# Antibody Fv variants against a galactitol porter IIB component

The target is the PTS family galactitol (Gat) porter component IIB from *Cutibacterium avidum*.

Target sequence (residues cited without a prefix): MDEIRLASWRNPLVGHIQGQRGFPEGGVVTMIEKKILVCCGTGIATSVQVANKLQRLLRERGVNAKMEHCRVAEVPRVIEEFTPDAIVSTTAVKQPNENVKMFRGVAFLTGVDEGQLADEIADALKSS

Starting Fv (heavy chain H: and light chain L:, each numbered sequentially): VH: QVQLVQSGAEVKKPGASVKVSCKASGYTFTDYLINWMRQAPGQGLEWMGWIDGLNGETTYADKFQGRVTFTLDTSISTAYMELSRLRSDDTAVYYCARSKFVGETYIDYWGQGTLVTVSS VL: DVVMTQSPLSLPVTLGQPASISCRSSQSVVYTKDDTYLHWYLQKPGQSPQLLIYLVSNRASGVPDRFSGSGSGTDFTLKISRVEAEDVGVYYCMQNAQEPYTFGQGTKLEIK

Computed backbone of the complex, before any changes:
Amino acid sequence: MDEIRLASWRNPLVGHIQGQRGFPEGGVVTMIEKKILVCCGTGIATSVQVANKLQRLLRERGVNAKMEHCRVAEVPRVIEEFTPDAIVSTTAVKQPNENVKMFRGVAFLTGVDEGQLADEIADALKSS
Amino acid sequence: QVQLVQSGAEVKKPGASVKVSCKASGYTFTDYLINWMRQAPGQGLEWMGWIDGLNGETTYADKFQGRVTFTLDTSISTAYMELSRLRSDDTAVYYCARSKFVGETYIDYWGQGTLVTVSS
Amino acid sequence: DVVMTQSPLSLPVTLGQPASISCRSSQSVVYTKDDTYLHWYLQKPGQSPQLLIYLVSNRASGVPDRFSGSGSGTDFTLKISRVEAEDVGVYYCMQNAQEPYTFGQGTKLEIK
């Protein structure tokens, strides 16, 4: 089963001729709900771009992520309010507590191997 | 088995530059920062900054900004520190040491140190 | 900058006796409620520093259990329950909760 969230626009009869997909989408995939904090050095626009890209990539991998972004200096304050499951950072950042998984997110800036990194992050979030 | 091996001692005159190397082995170089510290004779330790082992991003302590440059050669897992316009009070043992880029970022393994003597 | 102040600066100790070293920071080195970035290093004579205690109280690999760290906020302590000859050297506290990273002045431990 290859789709989640798709509208009932798929006609079951058309799906039968072309396959077995219906509306709503064929197959039920339980989305995992997670919270991700994206950090970059001084550039807020960069962290928004990384957060948006990562959210899309994680959705493709069965993770529905609520995203927040901040500058590195704000991490201790934001952790108290948002309580993320993971931090993805393009610059050096300290682990705020033992439960938060940590990833460097430079691939989401460069586009190089971003799918591979998204796989790693999704897998780590699913195995907790 | 984590090792940071530094280049040998140097003697320089005031106004010259020095470049110290730090070759890493026994770990994934690109997962760590290389920090640089120095220790003047009879003095304590002073942090100079770090360089990111993956992409070469740097931070310099304000005291050294404009005189120090950190560089990498990732193909041989080596970091370099160059200090220019040397003064006699730059005489010190210079250390490289690693810390994680993300996670628990304490400095764990240190190089053996490189004595740089600046005298006329 | 966060100023780290150690006391005492010189610590002569009889073999087998306890030792205690104080470190005070000019600002909080608490990063979060769960993690305080205060560490201890030992520099033995003629050697580079080596990690002894990280995040206030965690012993680095291979560090004997006679070493312990404690403290909170701005006040921290390193204790050695029974000093041995191999413990001679200069002890530094260090914070990297914020840049620049800063070290205490050092405490020279000697056997008297």

All structures, and all gains or losses in binding, are computed rather than measured.

## H:phenylalanine 101 to alanine

Changing H:phenylalanine 101 to alanine in CDR-H3 raises predicted affinity sharply over the starting design. The phenyl ring lies against Thr90, Thr91, Ala92 and Arg104. Alanine retains only Arg104 among these, but preserves the backbone hydrogen bond with Val93. Nearby, H:Val102 gains contact with Arg104 and H:Glu104 with Gln95, while L:Tyr31 loses its hydrogen bond to the Lys94 backbone.

The ring may crowd the target loop, so that a smaller side chain lets the rest of CDR-H3 settle better. This mutant becomes the parent.

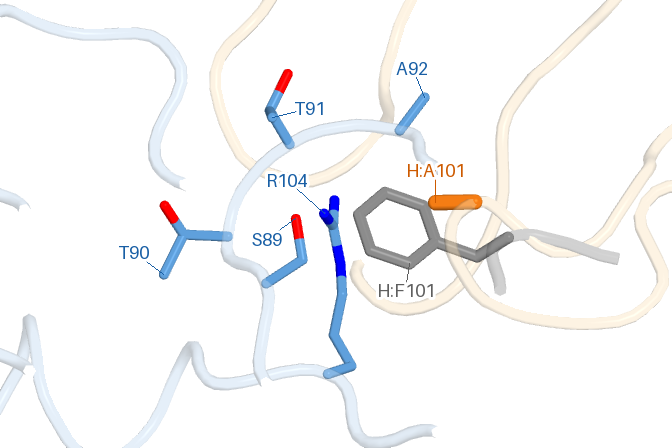
H:phenylalanine 101 to alanine beside Thr90, Thr91, Ala92 and Arg104, with the old side chain gray, the new one orange and target residues blue. These views use one predicted model apiece and draw its polar contacts as dashes; a bond that most other predictions lack is treated as absent in the text.

## H:aspartate 52 to leucine

With H:aspartate 52 changed to leucine, the Fv is expected to be a much weaker binder. In the parent, this CDR-H2 aspartate forms a salt bridge with Arg104, on a target strand. The mutant cannot be placed reliably on the target. Leucine is similar in size but uncharged, so the loss of the arginine's charge partner is a likely cause. The parent is retained.

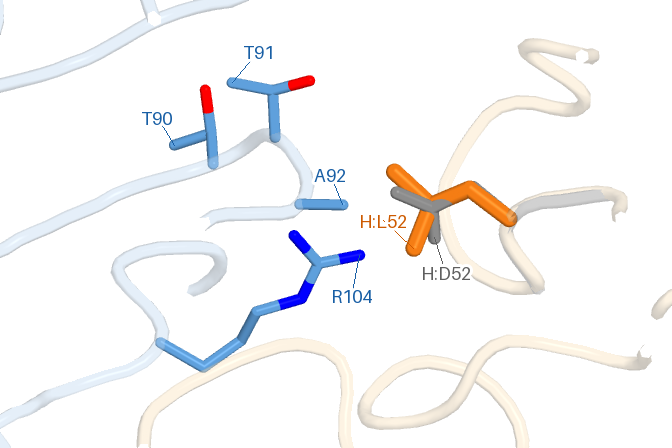
H:aspartate 52 to leucine, superimposed on the parent's pose, near Thr90, Thr91, Ala92 and Arg104.

## H:glycine 103 to leucine

The mutation of H:glycine 103 to leucine ranks far lower than the parent and is dropped. This CDR-H3 glycine makes main-chain hydrogen bonds with both Val93 and Gln95, and no dependable binding mode emerges once it is replaced. Such a close approach between backbones probably leaves little room for a side chain, and may also require a conformation that glycine adopts most easily.

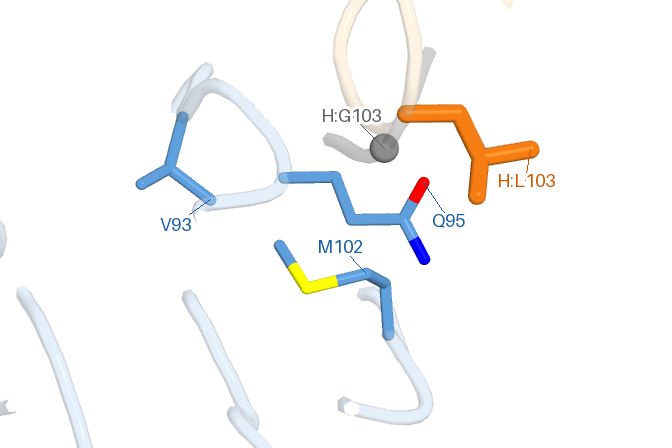
H:glycine 103 to leucine, with Val93, Gln95 and Met102.

## H:alanine 101 to tyrosine

Predicted affinity falls steeply on changing H:alanine 101 to tyrosine. The tyrosine keeps the Val93 backbone bond and the Arg104 contact and also reaches Ala92, but H:Glu104 loses contact with Gln95. Both aromatic residues at this position fare much worse than alanine, suggesting that their bulk costs more in loop fit than their extra packing returns. Alanine stays.

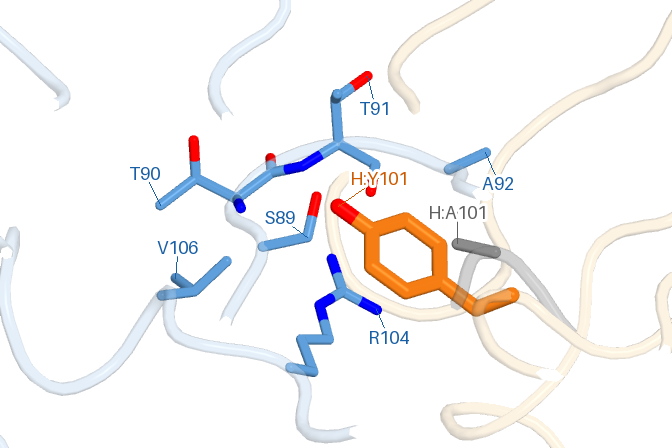
H:alanine 101 to tyrosine among Thr90, Thr91, Ala92 and Arg104.

## H:glutamate 104 to proline

Mutating H:glutamate 104 to proline in CDR-H3 gives a better predicted binder. Both residues rest against Gln95, so the contacts do not explain the gain. One possibility is that proline, whose ring restricts the backbone, steadies the neighbouring H:Gly103 in its hydrogen-bonding position. The proline joins H:Ala101 in the new parent.

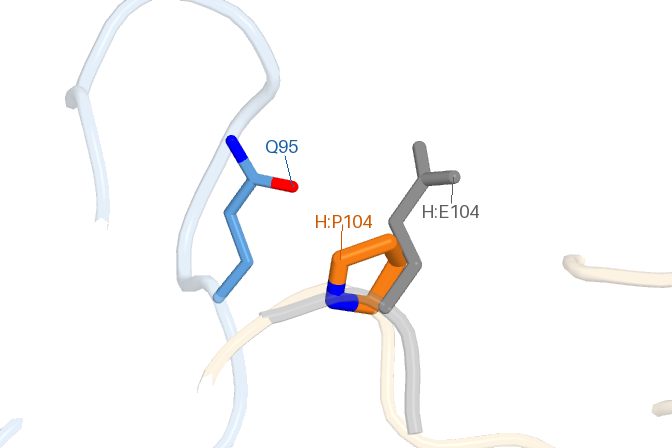
H:glutamate 104 to proline next to Gln95.

## H:aspartate 52 to glutamate

The mutant that changes H:aspartate 52 to glutamate ranks lower than the parent. The salt bridge with Arg104 survives, but a contact that H:Leu33 makes with Ala92 in the parent is lost. Glutamate is longer by one methylene group and may shift its surroundings to reach the same arginine. The penalty is milder than with leucine, which suggests that charge matters most here and length also counts. Aspartate is kept.

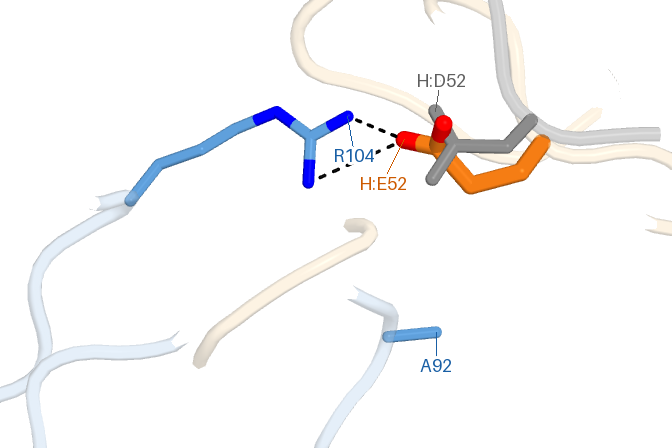
H:aspartate 52 to glutamate, with Ala92 and Arg104.

## L:tyrosine 31 to phenylalanine

Changing L:tyrosine 31 to phenylalanine in CDR-L1 leaves predicted affinity essentially unchanged. The tyrosine lies against Pro76, Lys94 and Pro96. Phenylalanine keeps the latter two and exchanges Pro76 for Ile79 and Gln95. L:Thr32 gains Ile79 but loses its packing and hydrogen bond with Pro96, L:Asp34 gains a hydrogen bond to Asn97, and H:Val102 trades Phe103 for Ser89.

These shifts appear to cancel, implying that the hydroxyl contributes little net benefit in this parent. The mutation is not carried forward.

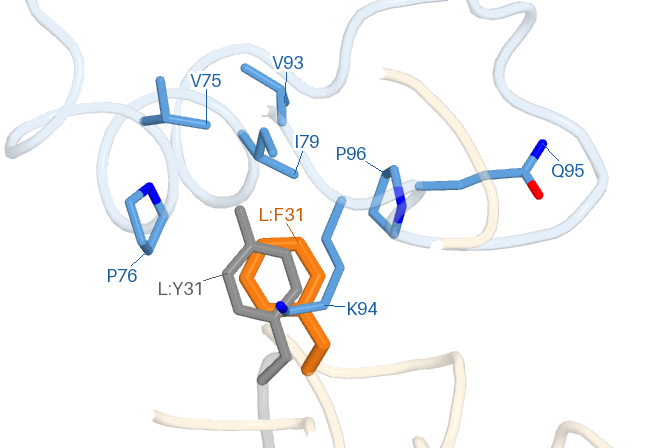
L:tyrosine 31 to phenylalanine near Pro76, Ile79, Lys94, Gln95 and Pro96.

## H:valine 102 to histidine

A much poorer predicted binder results from mutating H:valine 102 to histidine. This CDR-H3 valine sits against Val93 and the strand residues Met102, Phe103 and Arg104. Histidine keeps all but Phe103. That modest difference hardly accounts for so large a drop; more plausibly, the bigger, polar imidazole suits this largely nonpolar patch less well than a compact aliphatic group. Valine remains.

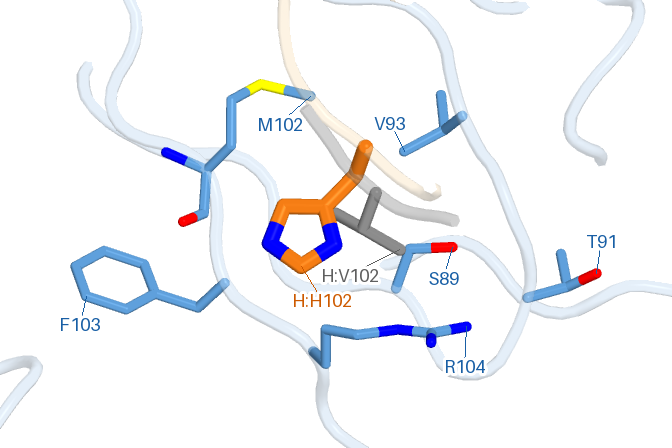
H:valine 102 to histidine, with Val93, Met102, Phe103 and Arg104.

## H:leucine 33 to proline

When H:leucine 33 is changed to proline, predicted affinity falls markedly. The CDR-H1 leucine covers Ala92, whereas proline has no consistent contact with the target. H:Ala101 picks up contact with Arg104 relative to the current parent, and L:Asp35 loses contact with Pro96. Besides removing nonpolar packing, proline lacks a backbone NH and may distort the loop. The parent stands.

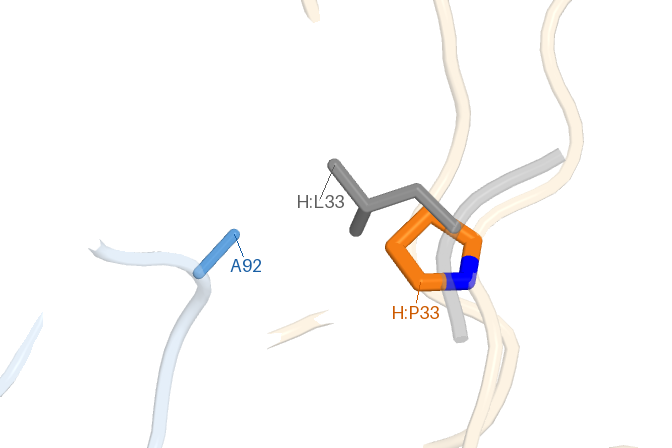
H:leucine 33 to proline beside Ala92.

## H:glycine 103 to phenylalanine

The Fv with H:glycine 103 mutated to phenylalanine is expected to be a far weaker binder. In place of the parent's backbone pairing with Val93 and Gln95, the model offers no well-defined complex. As with leucine, a large side chain probably prevents the two main chains from meeting. Glycine is retained.

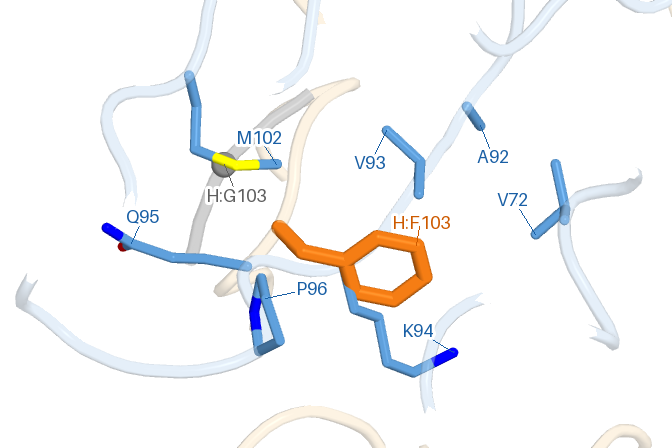
H:glycine 103 to phenylalanine, overlaid on the parent's pose, near Val93, Lys94, Gln95 and Met102.

## L:tyrosine 31 to phenylalanine and L:tyrosine 37 to asparagine

Combining L:tyrosine 31 to phenylalanine with L:tyrosine 37 to asparagine gives a mutant that ranks far lower. In the parent, both CDR-L1 rings contact Lys94, and L:Tyr37 also hydrogen-bonds to the Gln95 backbone. The mutant's placement is too uncertain to assign contacts.

Because the position 31 mutation was about neutral alone, the loss probably comes from position 37 or from the combination. Asparagine lacks the aromatic surface and is likely too short to reach Gln95. Neither mutation is kept.

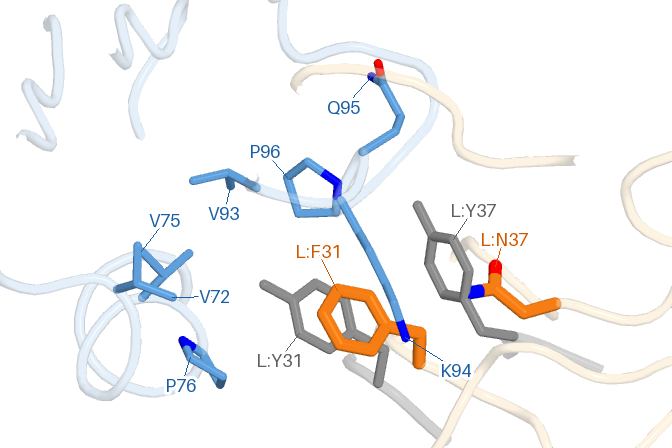
L:tyrosine 31 to phenylalanine and L:tyrosine 37 to asparagine, with Pro76, Lys94, Gln95 and Pro96.

## H:glycine 103 to phenylalanine and H:proline 104 to serine

Together, H:glycine 103 to phenylalanine and H:proline 104 to serine make a much poorer predicted binder. The parent's glycine pairs with the backbone of Val93 and Gln95, and its proline leans on Gln95; the mutant has no trustworthy docked structure. Phenylalanine alone already causes a large drop, and a more flexible neighbour does not rescue it. The serine's own effect cannot be separated, and the parent is unchanged.

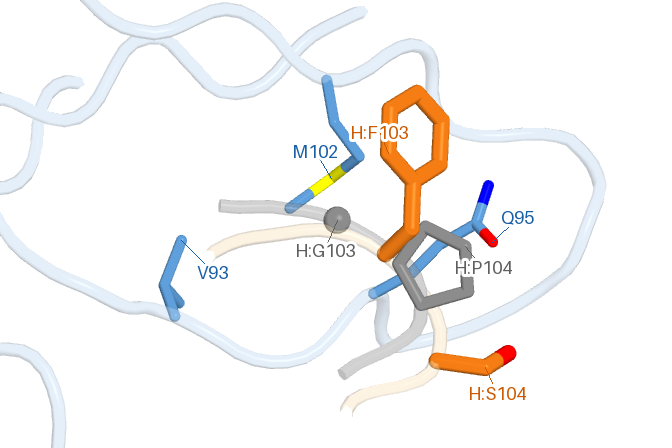
H:glycine 103 to phenylalanine and H:proline 104 to serine near Val93, Gln95 and Met102.

## H:leucine 33 to asparagine

Predicted affinity falls with the mutation of H:leucine 33 to asparagine. Asparagine only grazes Ala92, which leucine contacts firmly. In the light chain, L:Thr32 loses its hydrogen bond to the Pro96 backbone while the main chain of L:Asp35 gains one. Both replacements at position 33 weaken the Ala92 contact, consistent with a preference for a nonpolar side chain long enough to reach it. Leucine stays.

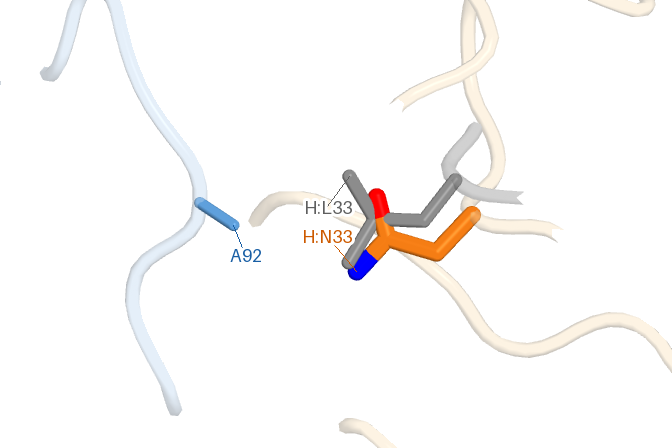
H:leucine 33 to asparagine beside Ala92.

## H:asparagine 55 to threonine and L:alanine 97 to valine

The mutant pairing H:asparagine 55 to threonine with L:alanine 97 to valine is expected to be a stronger binder. In CDR-H2, the asparagine only brushes Thr90, and threonine adds similarly faint contacts with Arg104 and Val106. In CDR-L3, alanine and valine both make only marginal contact with Lys94. L:Tyr31 regains its hydrogen bond to the Lys94 backbone.

The β-branched side chains may firm up the edges of the interface, but such light contacts explain little, and neither mutation can be credited alone. Both are carried forward.

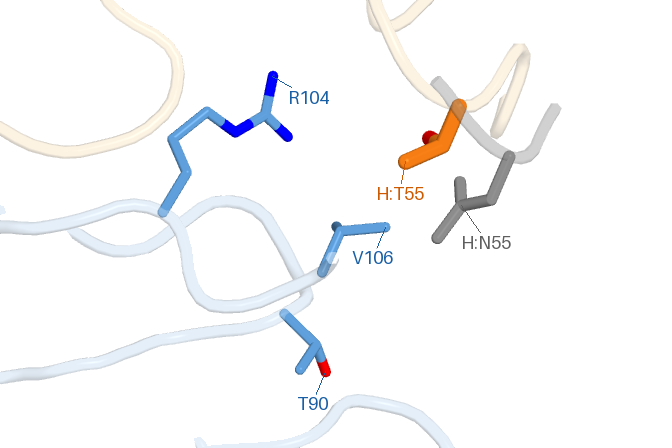
H:asparagine 55 to threonine, with Thr90, Arg104 and Val106.

## The highest-ranked design

The best design combines H:phenylalanine 101 to alanine, H:glutamate 104 to proline, H:asparagine 55 to threonine and L:alanine 97 to valine. It ranks far higher than the start, and its interface is modelled with confidence.

Final Fv: VH: QVQLVQSGAEVKKPGASVKVSCKASGYTFTDYLINWMRQAPGQGLEWMGWIDGLTGETTYADKFQGRVTFTLDTSISTAYMELSRLRSDDTAVYYCARSKAVGPTYIDYWGQGTLVTVSS VL: DVVMTQSPLSLPVTLGQPASISCRSSQSVVYTKDDTYLHWYLQKPGQSPQLLIYLVSNRASGVPDRFSGSGSGTDFTLKISRVEAEDVGVYYCMQNVQEPYTFGQGTKLEIK

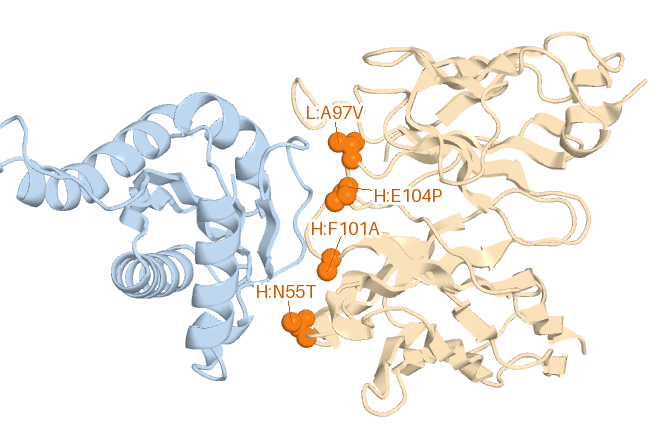
The whole final complex, with the target pale blue, the binder pale orange and side chains that differ from the start as orange spheres.

## What the predictions favor

The predictions favor a compact CDR-H3 whose backbone pairs with the target loop at Val93 and Gln95. The preferred residues are a small H:Ala101, an aliphatic H:Val102 against Val93, Met102 and Phe103, a glycine at H:103, and proline over glutamate at H:104.

Beside this core, Arg104 is best matched by the short carboxylate of H:Asp52, and Ala92 by the nonpolar H:Leu33. H:Leu54 and H:Trp50 add packing at these respective sites, though neither was varied. Around Lys94, the models favor aromatic rings: tyrosine or phenylalanine at L:31, and probably tyrosine at L:37. H:Thr55 and L:Val97 are favored as a pair at the rim.

The changes to avoid are aromatic bulk at H:101, histidine at H:102, large side chains at H:103, an uncharged or longer residue at H:52, proline or asparagine at H:33, and probably loss of the ring at L:37.